Biochemist: Let's start with the two chains. The target is a ubiquitin-like domain-containing protein from Paenibacillaceae, possibly one domain of a longer protein, and the binder is a nanobody. Residues are numbered sequentially along each chain, not by an antibody scheme.

Target: MIFLYVYEQGNPPALCLPVNPEDKWAEFKQVIGGLYKLNADEAKMTYFDEPFTPQDDRTLAELGIKHKGLLKIVG

Starting nanobody: QVQLVESGGGSVQAGGSLRLSCAASGYTSGIYYMAWFRQAPGKGDERVAVIEIGSGITNYADSVKGRFTISQDNAKNTVYLQMNSLKPEDTALYYCASLTRTENGPLKFNWGQGTQVTVSS

Predicted structure:
Amino acid sequence: MIFLYVYEQGNPPALCLPVNPEDKWAEFKQVIGGLYKLNADEAKMTYFDEPFTPQDDRTLAELGIKHKGLLKIVG
Amino acid sequence: QVQLVESGGGSVQAGGSLRLSCAASGYTSGIYYMAWFRQAPGKGDERVAVIEIGSGITNYADSVKGRFTISQDNAKNTVYLQMNSLKPEDTALYYCASLTRTENGPLKFNWGQGTQVTVSS
Repeated sequence: MIFLYVYEQGNPPALCLPVNPEDKWAEFKQVIGGLYKLNADEAKMTYFDEPFTPQDDRTLAELGIKHKGLLKIVG
Repeated sequence: QVQLVESGGGSVQAGGSLRLSCAASGYTSGIYYMAWFRQAPGKGDERVAVIEIGSGITNYADSVKGRFTISQDNAKNTVYLQMNSLKPEDTALYYCASLTRTENGPLKFNWGQGTQVTVSS
């Protein structure tokens, strides 16, 4: 289990989510969609301010997400 | 499975106050966050307030800062939304949500059915 900070641009502060590195993006994106009431497939995201383009079949670990990472929803 | 039940909605005049409650039941030991959302006619949903369970850290939408307060009663698995200085634009269906996780399961987002708040000018 690792902690991932999720932040929506203009809506501070970040939320600290406990995630498993083996979780698939397909599952995790549903949490993002519900939490922020958005379509996660259409949302623009960054990870530590770098463009982040996830794929449903990749795990959080395979996408490079690490403990205390910062995932931002920027549009 | 977590079930969320809201109460405390109703009609008030502008400038008035209401206190909403959200009681969680079922598998409540895995709740990390609870939040209040609102859905007004012709608008998308707005996340109004969030509280991190345990720590008590809170977050508010700019539209309600200084007027609304989220709080928790961990012994009863209940969160509250104190709404002061209400405005007609606060009229909405208010519903609570939880972010939960079982020990070996994925994060899950759950929500209740809501309670109506109507603010008259």

How does the nanobody sit?

Structural biologist: In the model it covers a greasy patch made by a target strand, L15 to V19, and a helix running from about E27 to Y36. From CDR1, the binder's Y32 rests on the target's P18, while Y33 lies along L15, C16 and L17 and hydrogen-bonds to the backbone of C16. From CDR3, L99 and L107 meet at the target's V31, with L99 also reaching L17 and L107 reaching F28. F109 sits on G34 and L35. At the edge, the framework residue D45 forms a salt bridge with the target's K37. The structures are computed, and so is every change in binding; none of it has been measured.

Biochemist: First swap, Y33F in CDR1. How does that design bind compared with the parent?

Structural biologist: It is predicted to bind more weakly, so the parent stays. Y33 offers a ring to L15, C16 and L17 and a hydroxyl that bonds to the backbone of C16. Phenylalanine keeps the ring but cannot make that hydrogen bond, which is a plausible reason for the loss. The new side chain isn't placed reliably, so its contacts can't be compared.

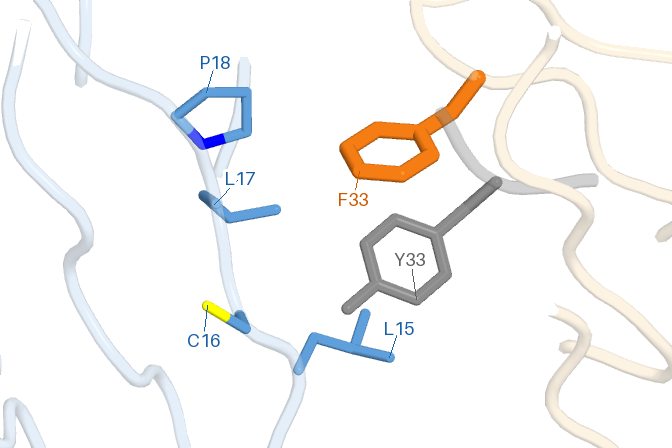
Close-up of Y33F, with the old side chain in gray, the new one in orange and the target's L15, C16, L17 and P18 in blue. Each close-up shows one of several predicted models, with close polar atoms joined by dashes; the text counts only contacts that most of the models share.

Biochemist: Now F109I, near the end of CDR3. Would it compromise the binder's hold?

Structural biologist: Unlikely; the hold is predicted to tighten, and by a large margin. F109I becomes part of the parent. Both side chains are hydrophobic and both sit on the target's G34 and L35, so the listed contacts don't explain the size of the gain. The only other change is that the binder's Y95 no longer packs against K37.

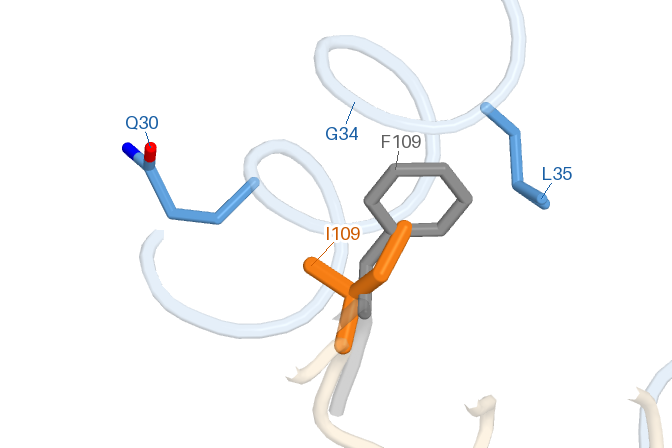
Close-up of F109I beside the target's Q30, G34 and L35.

Biochemist: Next, L107I, also in CDR3. Does it make a better or a worse binder?

Structural biologist: A worse one, by prediction, so L107 stays. In the current parent, L107 packs against V31 on the target's helix. The isoleucine touches L17, P18 and F28 instead, and the binder's R101 picks up M1. That is more contact but not a better predicted result. Perhaps the branched side chain, though just as greasy, fits this spot less well.

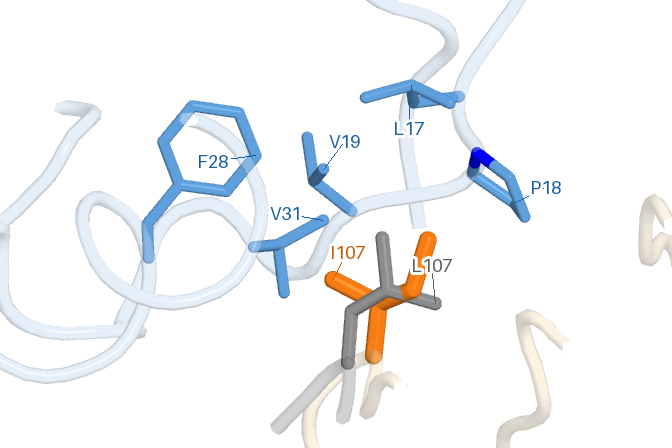
Close-up of L107I with the target's L17, P18, V19, F28 and V31.

Biochemist: N104E, still in CDR3: gain, loss or no change?

Structural biologist: No change expected, and the parent stands. N104 has no steady contact with the target, and neither does the glutamate. The swap adds a negative charge, but with nothing firmly engaged before or after, a neutral result is easy to accept.

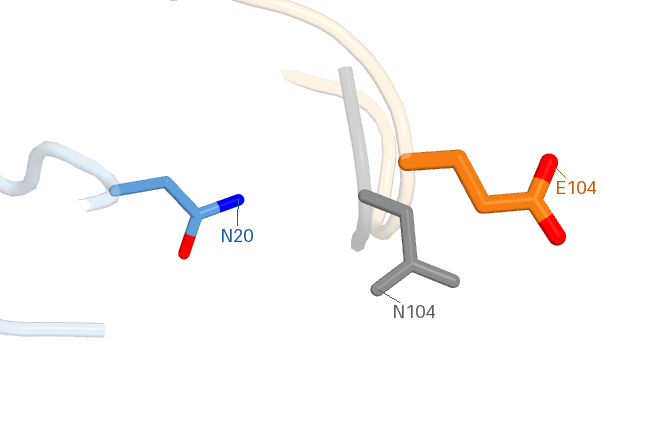
Close-up of N104E near the target's N20.

Biochemist: Back to position 107, with L107Y. What is the expected outcome relative to the parent?

Structural biologist: Likely impaired, and severely, so the swap is dropped. Leucine is a compact, greasy side chain resting on V31. Tyrosine is bulkier and carries a polar hydroxyl, and either feature could suit this hydrophobic spot poorly. The model doesn't settle on a position for the new ring, so that remains an inference.

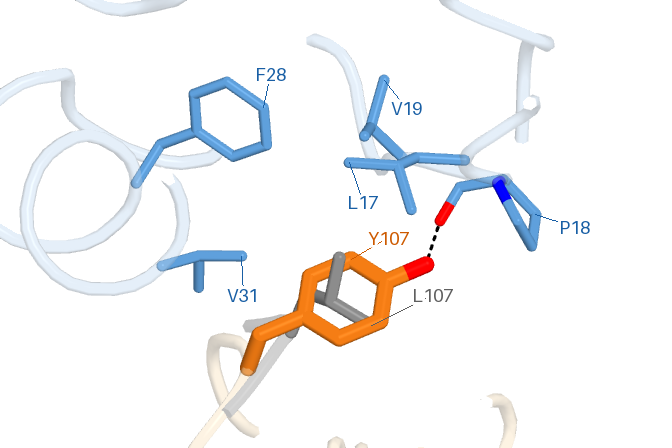
Close-up of L107Y with the target's L17, P18, V19, F28 and V31.

Biochemist: In CDR1, take Y32I. How does it bind compared with the parent?

Structural biologist: More weakly, according to the prediction, and Y32 is kept. Tyrosine and isoleucine both rest on the target's P18, and the binder's I109 even gains contact with V31. What disappears is the aromatic ring. Rings often pack well against proline, which may be why isoleucine is a poorer partner here.

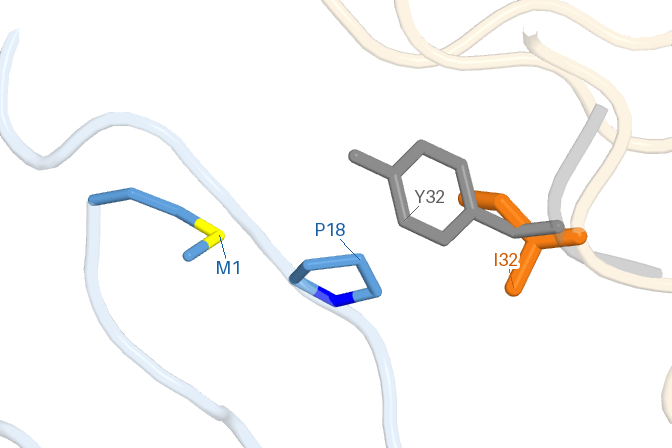
Close-up of Y32I with the target's M1 and P18.

Biochemist: Here's a pair: Y33V + G54A, one in CDR1 and one in CDR2. Would they compromise the hold?

Structural biologist: Unlikely; the hold is predicted to tighten, and both swaps join the parent. Y33 was packing on C16 and bonding to its backbone. V33 makes only slight contact with L17 and L35, while residue 54 has no steady contact either way. The binder's E52 now packs on C16 and its side chain hydrogen-bonds to that residue's backbone, and I57 settles on P13. E52 may therefore be making up for the lost tyrosine bond. The swaps came together, so neither can be credited alone.

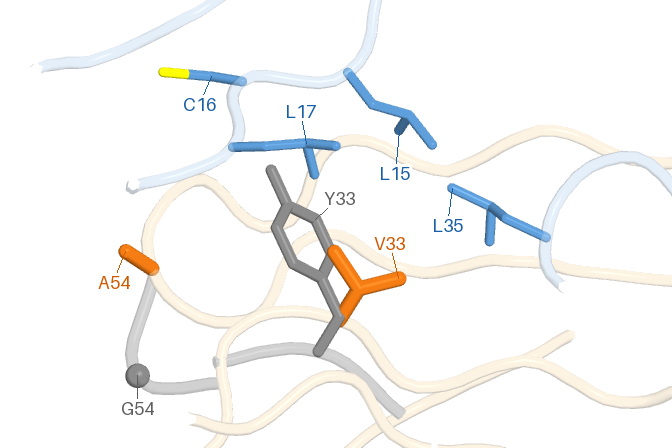
Close-up of Y33V + G54A with the target's L15, C16, L17 and L35.

Biochemist: With those in place, try L99T in CDR3. Better binder or worse?

Structural biologist: Neither; it is predicted to be comparable, and the parent is unchanged. L99 packs on L17, V31 and L35, whereas the smaller, more polar threonine keeps only L35. Meanwhile the binder's R101 leaves M1 and forms a salt bridge with the target's D23. That new charge pairing may offset the lost greasy contact.

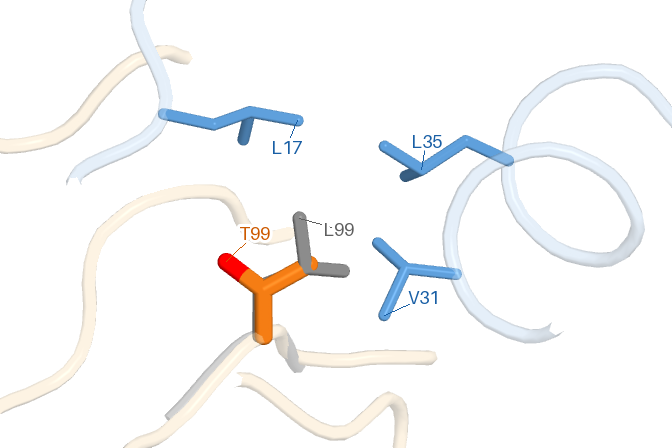
Close-up of L99T with the target's L17, V31 and L35.

Biochemist: Y32K, at the CDR1 position we saw before. Gain, loss or no change?

Structural biologist: A loss, and a large one by prediction, so Y32 remains. Lysine still touches P18, but it replaces an aromatic ring with a flexible, charged chain, and proline offers no opposite charge to pair with it. Elsewhere, the binder's I57 loses P13 and L99 loses L17.

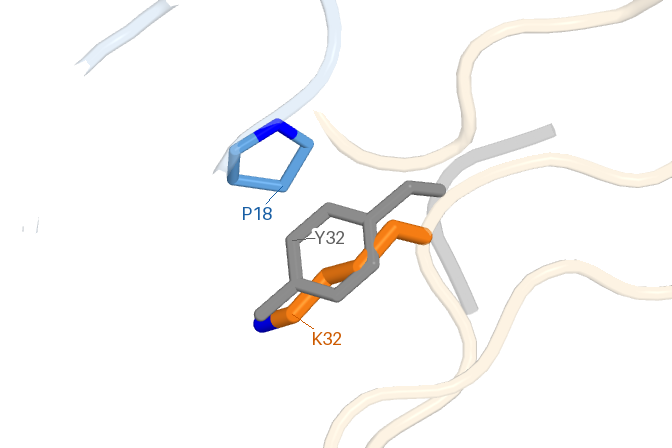
Close-up of Y32K with the target's P18.

Biochemist: I109V trims the isoleucine now at 109. What's the expected outcome?

Structural biologist: Likely impaired, by a wide margin, so I109 is retained. I109 reaches V31, G34 and L35 on the target's helix; valine reaches only V31. Valine is just as hydrophobic but shorter, which probably leaves that end of the patch poorly covered. L107 shifts as well, gaining V19 and F28 but losing L17, and L99 lets go of L17 and L35.

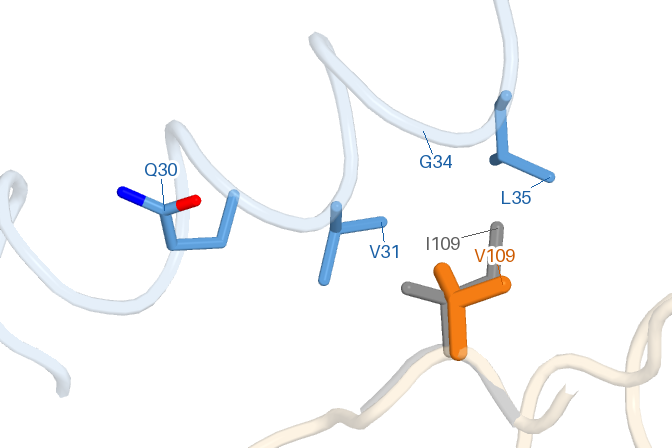
Close-up of I109V with the target's Q30, V31, G34 and L35.

Biochemist: And L107S? How does that design bind beside the parent?

Structural biologist: Much more weakly, the prediction says, and it isn't carried forward. L107 packs on L17 and V31. Serine is small and polar, and it only grazes P18, D23 and V31, so the greasy patch probably loses its cover. Y32 gains L17 and D45 regains its salt bridge with K37, but these don't rescue the predicted binding. I57 also loses P13, and L99 loses L17.

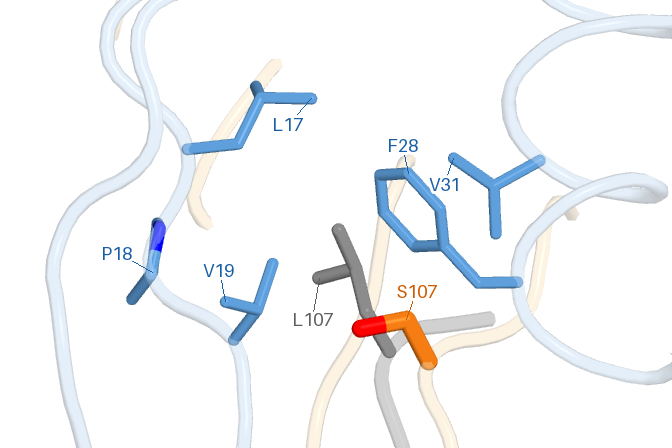
Close-up of L107S with the target's L17, P18, V19, F28 and V31.

Biochemist: Another pair, Y32K + N104R, in CDR1 and CDR3. Would it compromise the hold?

Structural biologist: Yes, it likely would, and badly; the parent stays. K32 touches P18 as the tyrosine did, and residue 104 makes only light contact with N20 before and after. I57 and L99 lose P13 and L17, and N59 loses its hydrogen bond to the backbone of P12. Y32K alone was also predicted to be far worse, so the charged chain on proline could account for this result. What N104R contributes isn't isolated.

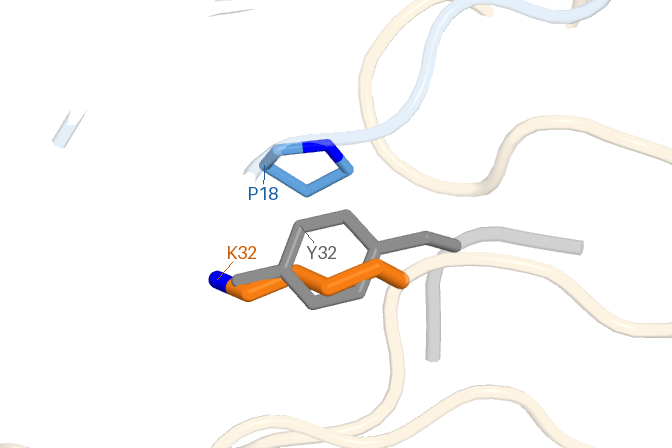
Close-up of Y32K, from the Y32K + N104R design, with the target's P18.

Biochemist: I57L in CDR2: a better or a worse binder?

Structural biologist: Neither; it is expected to be comparable, and I57 stays in the parent. Both side chains pack on the target's P13. They are equally greasy and similar in size, so either seems able to do this job.

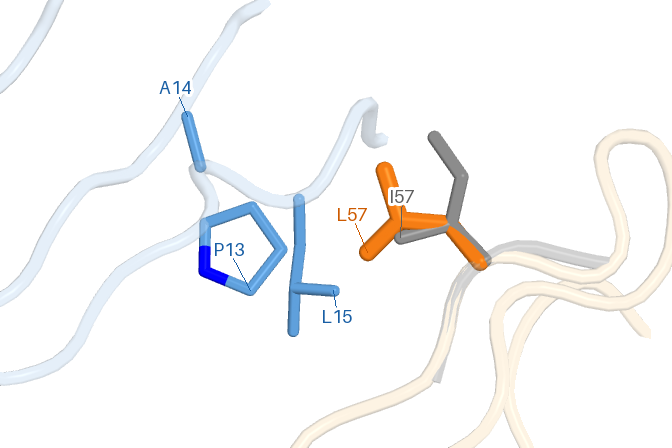
Close-up of I57L with the target's P13, A14 and L15.

Biochemist: Position 107 again, now L107G. Gain, loss or no change?

Structural biologist: A loss, predicted to be large, so the swap is rejected. Glycine has no side chain to replace the leucine's packing on L17 and V31, and that missing bulk is the likely problem. This part of the model isn't reliable enough to describe any new contacts.

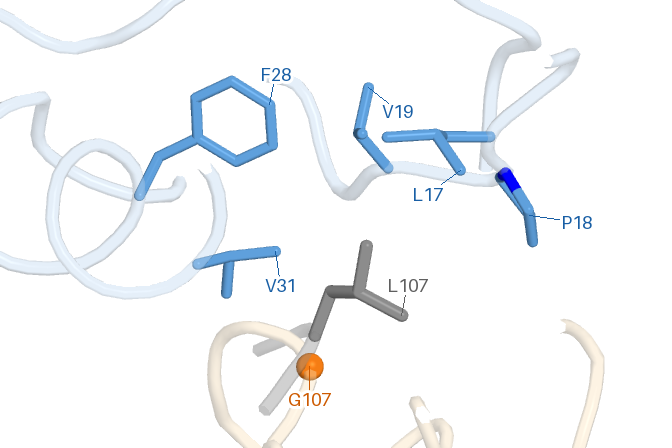
Close-up of L107G with the target's L17, P18, V19, F28 and V31.

Biochemist: What about E52F in CDR2? What outcome is expected relative to the parent?

Structural biologist: Likely impaired, so E52 is kept. E52 packs on L15 and C16 and hydrogen-bonds to the backbone of C16. Phenylalanine holds the packing, but its side chain can't make the bond, which probably matters here. R101 gains a salt bridge with D23, yet I57 loses P13, N59 loses its bond to the backbone of P12, and L99 loses L17.

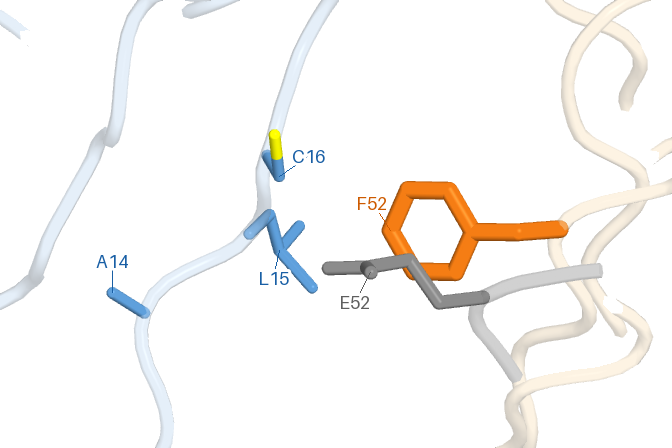
Close-up of E52F with the target's A14, L15 and C16.

Biochemist: L107W puts a large ring where the leucine sits. How does it compare with the parent?

Structural biologist: It is predicted to bind far more weakly, and L107 remains. Tryptophan is hydrophobic, so grease alone doesn't seem to be enough. It is much larger than leucine and may simply not fit against L17 and V31. Its position in the model is too uncertain to check that.

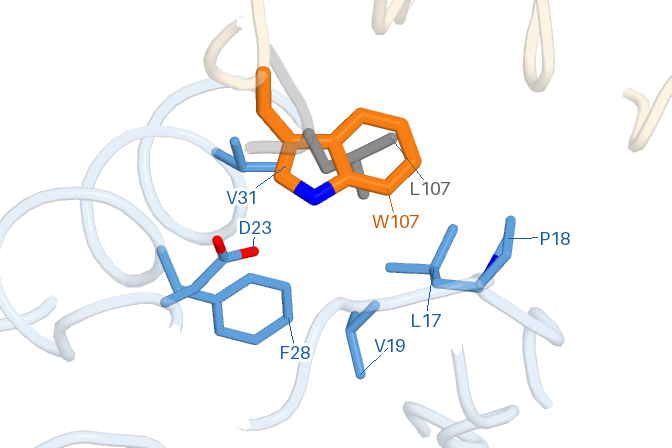
Close-up of L107W with the target's L17, P18, V19, D23, F28 and V31.

Biochemist: R101K in CDR3 keeps the positive charge. Does it compromise the hold?

Structural biologist: Unlikely; the hold is predicted to tighten, and K101 enters the parent. R101 packs on M1 and hydrogen-bonds to N20. Lysine keeps both contacts and also lies along P18 and V19, while the backbone of N104 gains a hydrogen bond to N20. The extra contact along lysine's hydrocarbon chain may explain the gain.

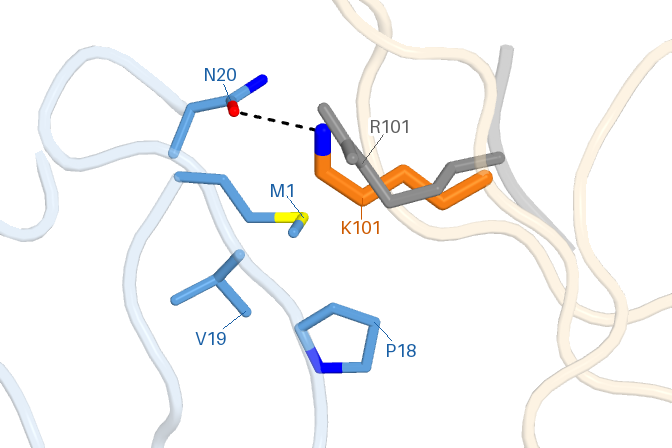
Close-up of R101K with the target's M1, P18, V19 and N20.

Biochemist: Then Y32V + P106N, in CDR1 and CDR3. Better or worse?

Structural biologist: A much worse binder, by prediction, so neither swap is taken up. V32 still touches P18 but lacks the ring, which fits what we saw with isoleucine. P106 had packed on the target's E27; N106 instead packs on D23 and hydrogen-bonds to N20. K101 loses its own bond to N20 and its contact with V19, and L99 loses L35. The two swaps can't be separated, so P106N can't be blamed on its own.

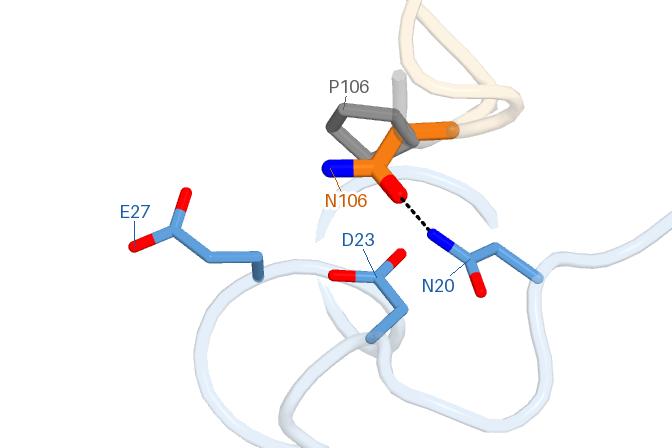
Close-up of P106N, from the Y32V + P106N design, with the target's N20, D23 and E27.

Biochemist: So which design ends up as the overall best?

Structural biologist: The one carrying Y33V, G54A, R101K and F109I. It is predicted to bind far better than the starting nanobody, and its modelled interface is confident.

Best design: QVQLVESGGGSVQAGGSLRLSCAASGYTSGIYVMAWFRQAPGKGDERVAVIEIASGITNYADSVKGRFTISQDNAKNTVYLQMNSLKPEDTALYYCASLTKTENGPLKINWGQGTQVTVSS

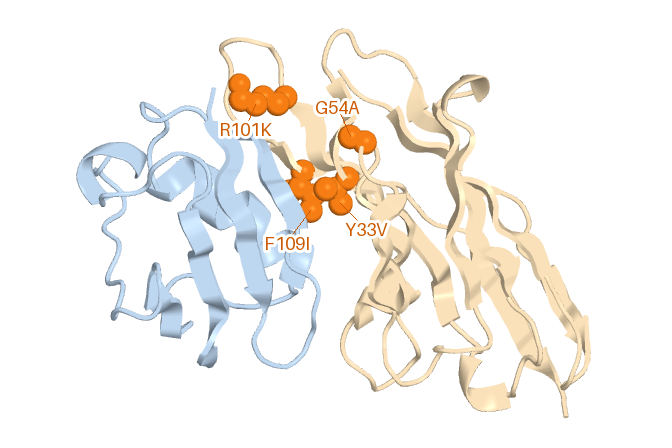
The whole final complex, with the target in pale blue, the binder in pale orange and the side chains that differ from the start as orange spheres.

Biochemist: What does this target want from a binder, then?

Structural biologist: The predictions favor a greasy CDR3 core that fits closely. At 107, leucine against L17, P18 and V31 beats everything tried: isoleucine, serine, glycine, tyrosine and tryptophan. Avoid polar, missing or oversized side chains there. At 109, isoleucine is favored over phenylalanine and valine for covering V31, G34 and L35.

At 32, keep tyrosine on P18. Isoleucine and lysine were each predicted to be worse alone, and valine was worse alongside P106N. At 52, glutamate suits the backbone of C16 better than phenylalanine does. Position 33 is less clear: phenylalanine looked worse in the starting design, while valine came out ahead only together with G54A.

At 101, a positive side chain near N20 is useful, and lysine is favored over arginine. Some positions are forgiving: leucine works as well as isoleucine on P13 at 57, threonine is tolerated at 99, and glutamate is tolerated at 104. At the edge, F37, D45, Y95 and W111 all contact K37, but no swap tested them, so their importance remains open.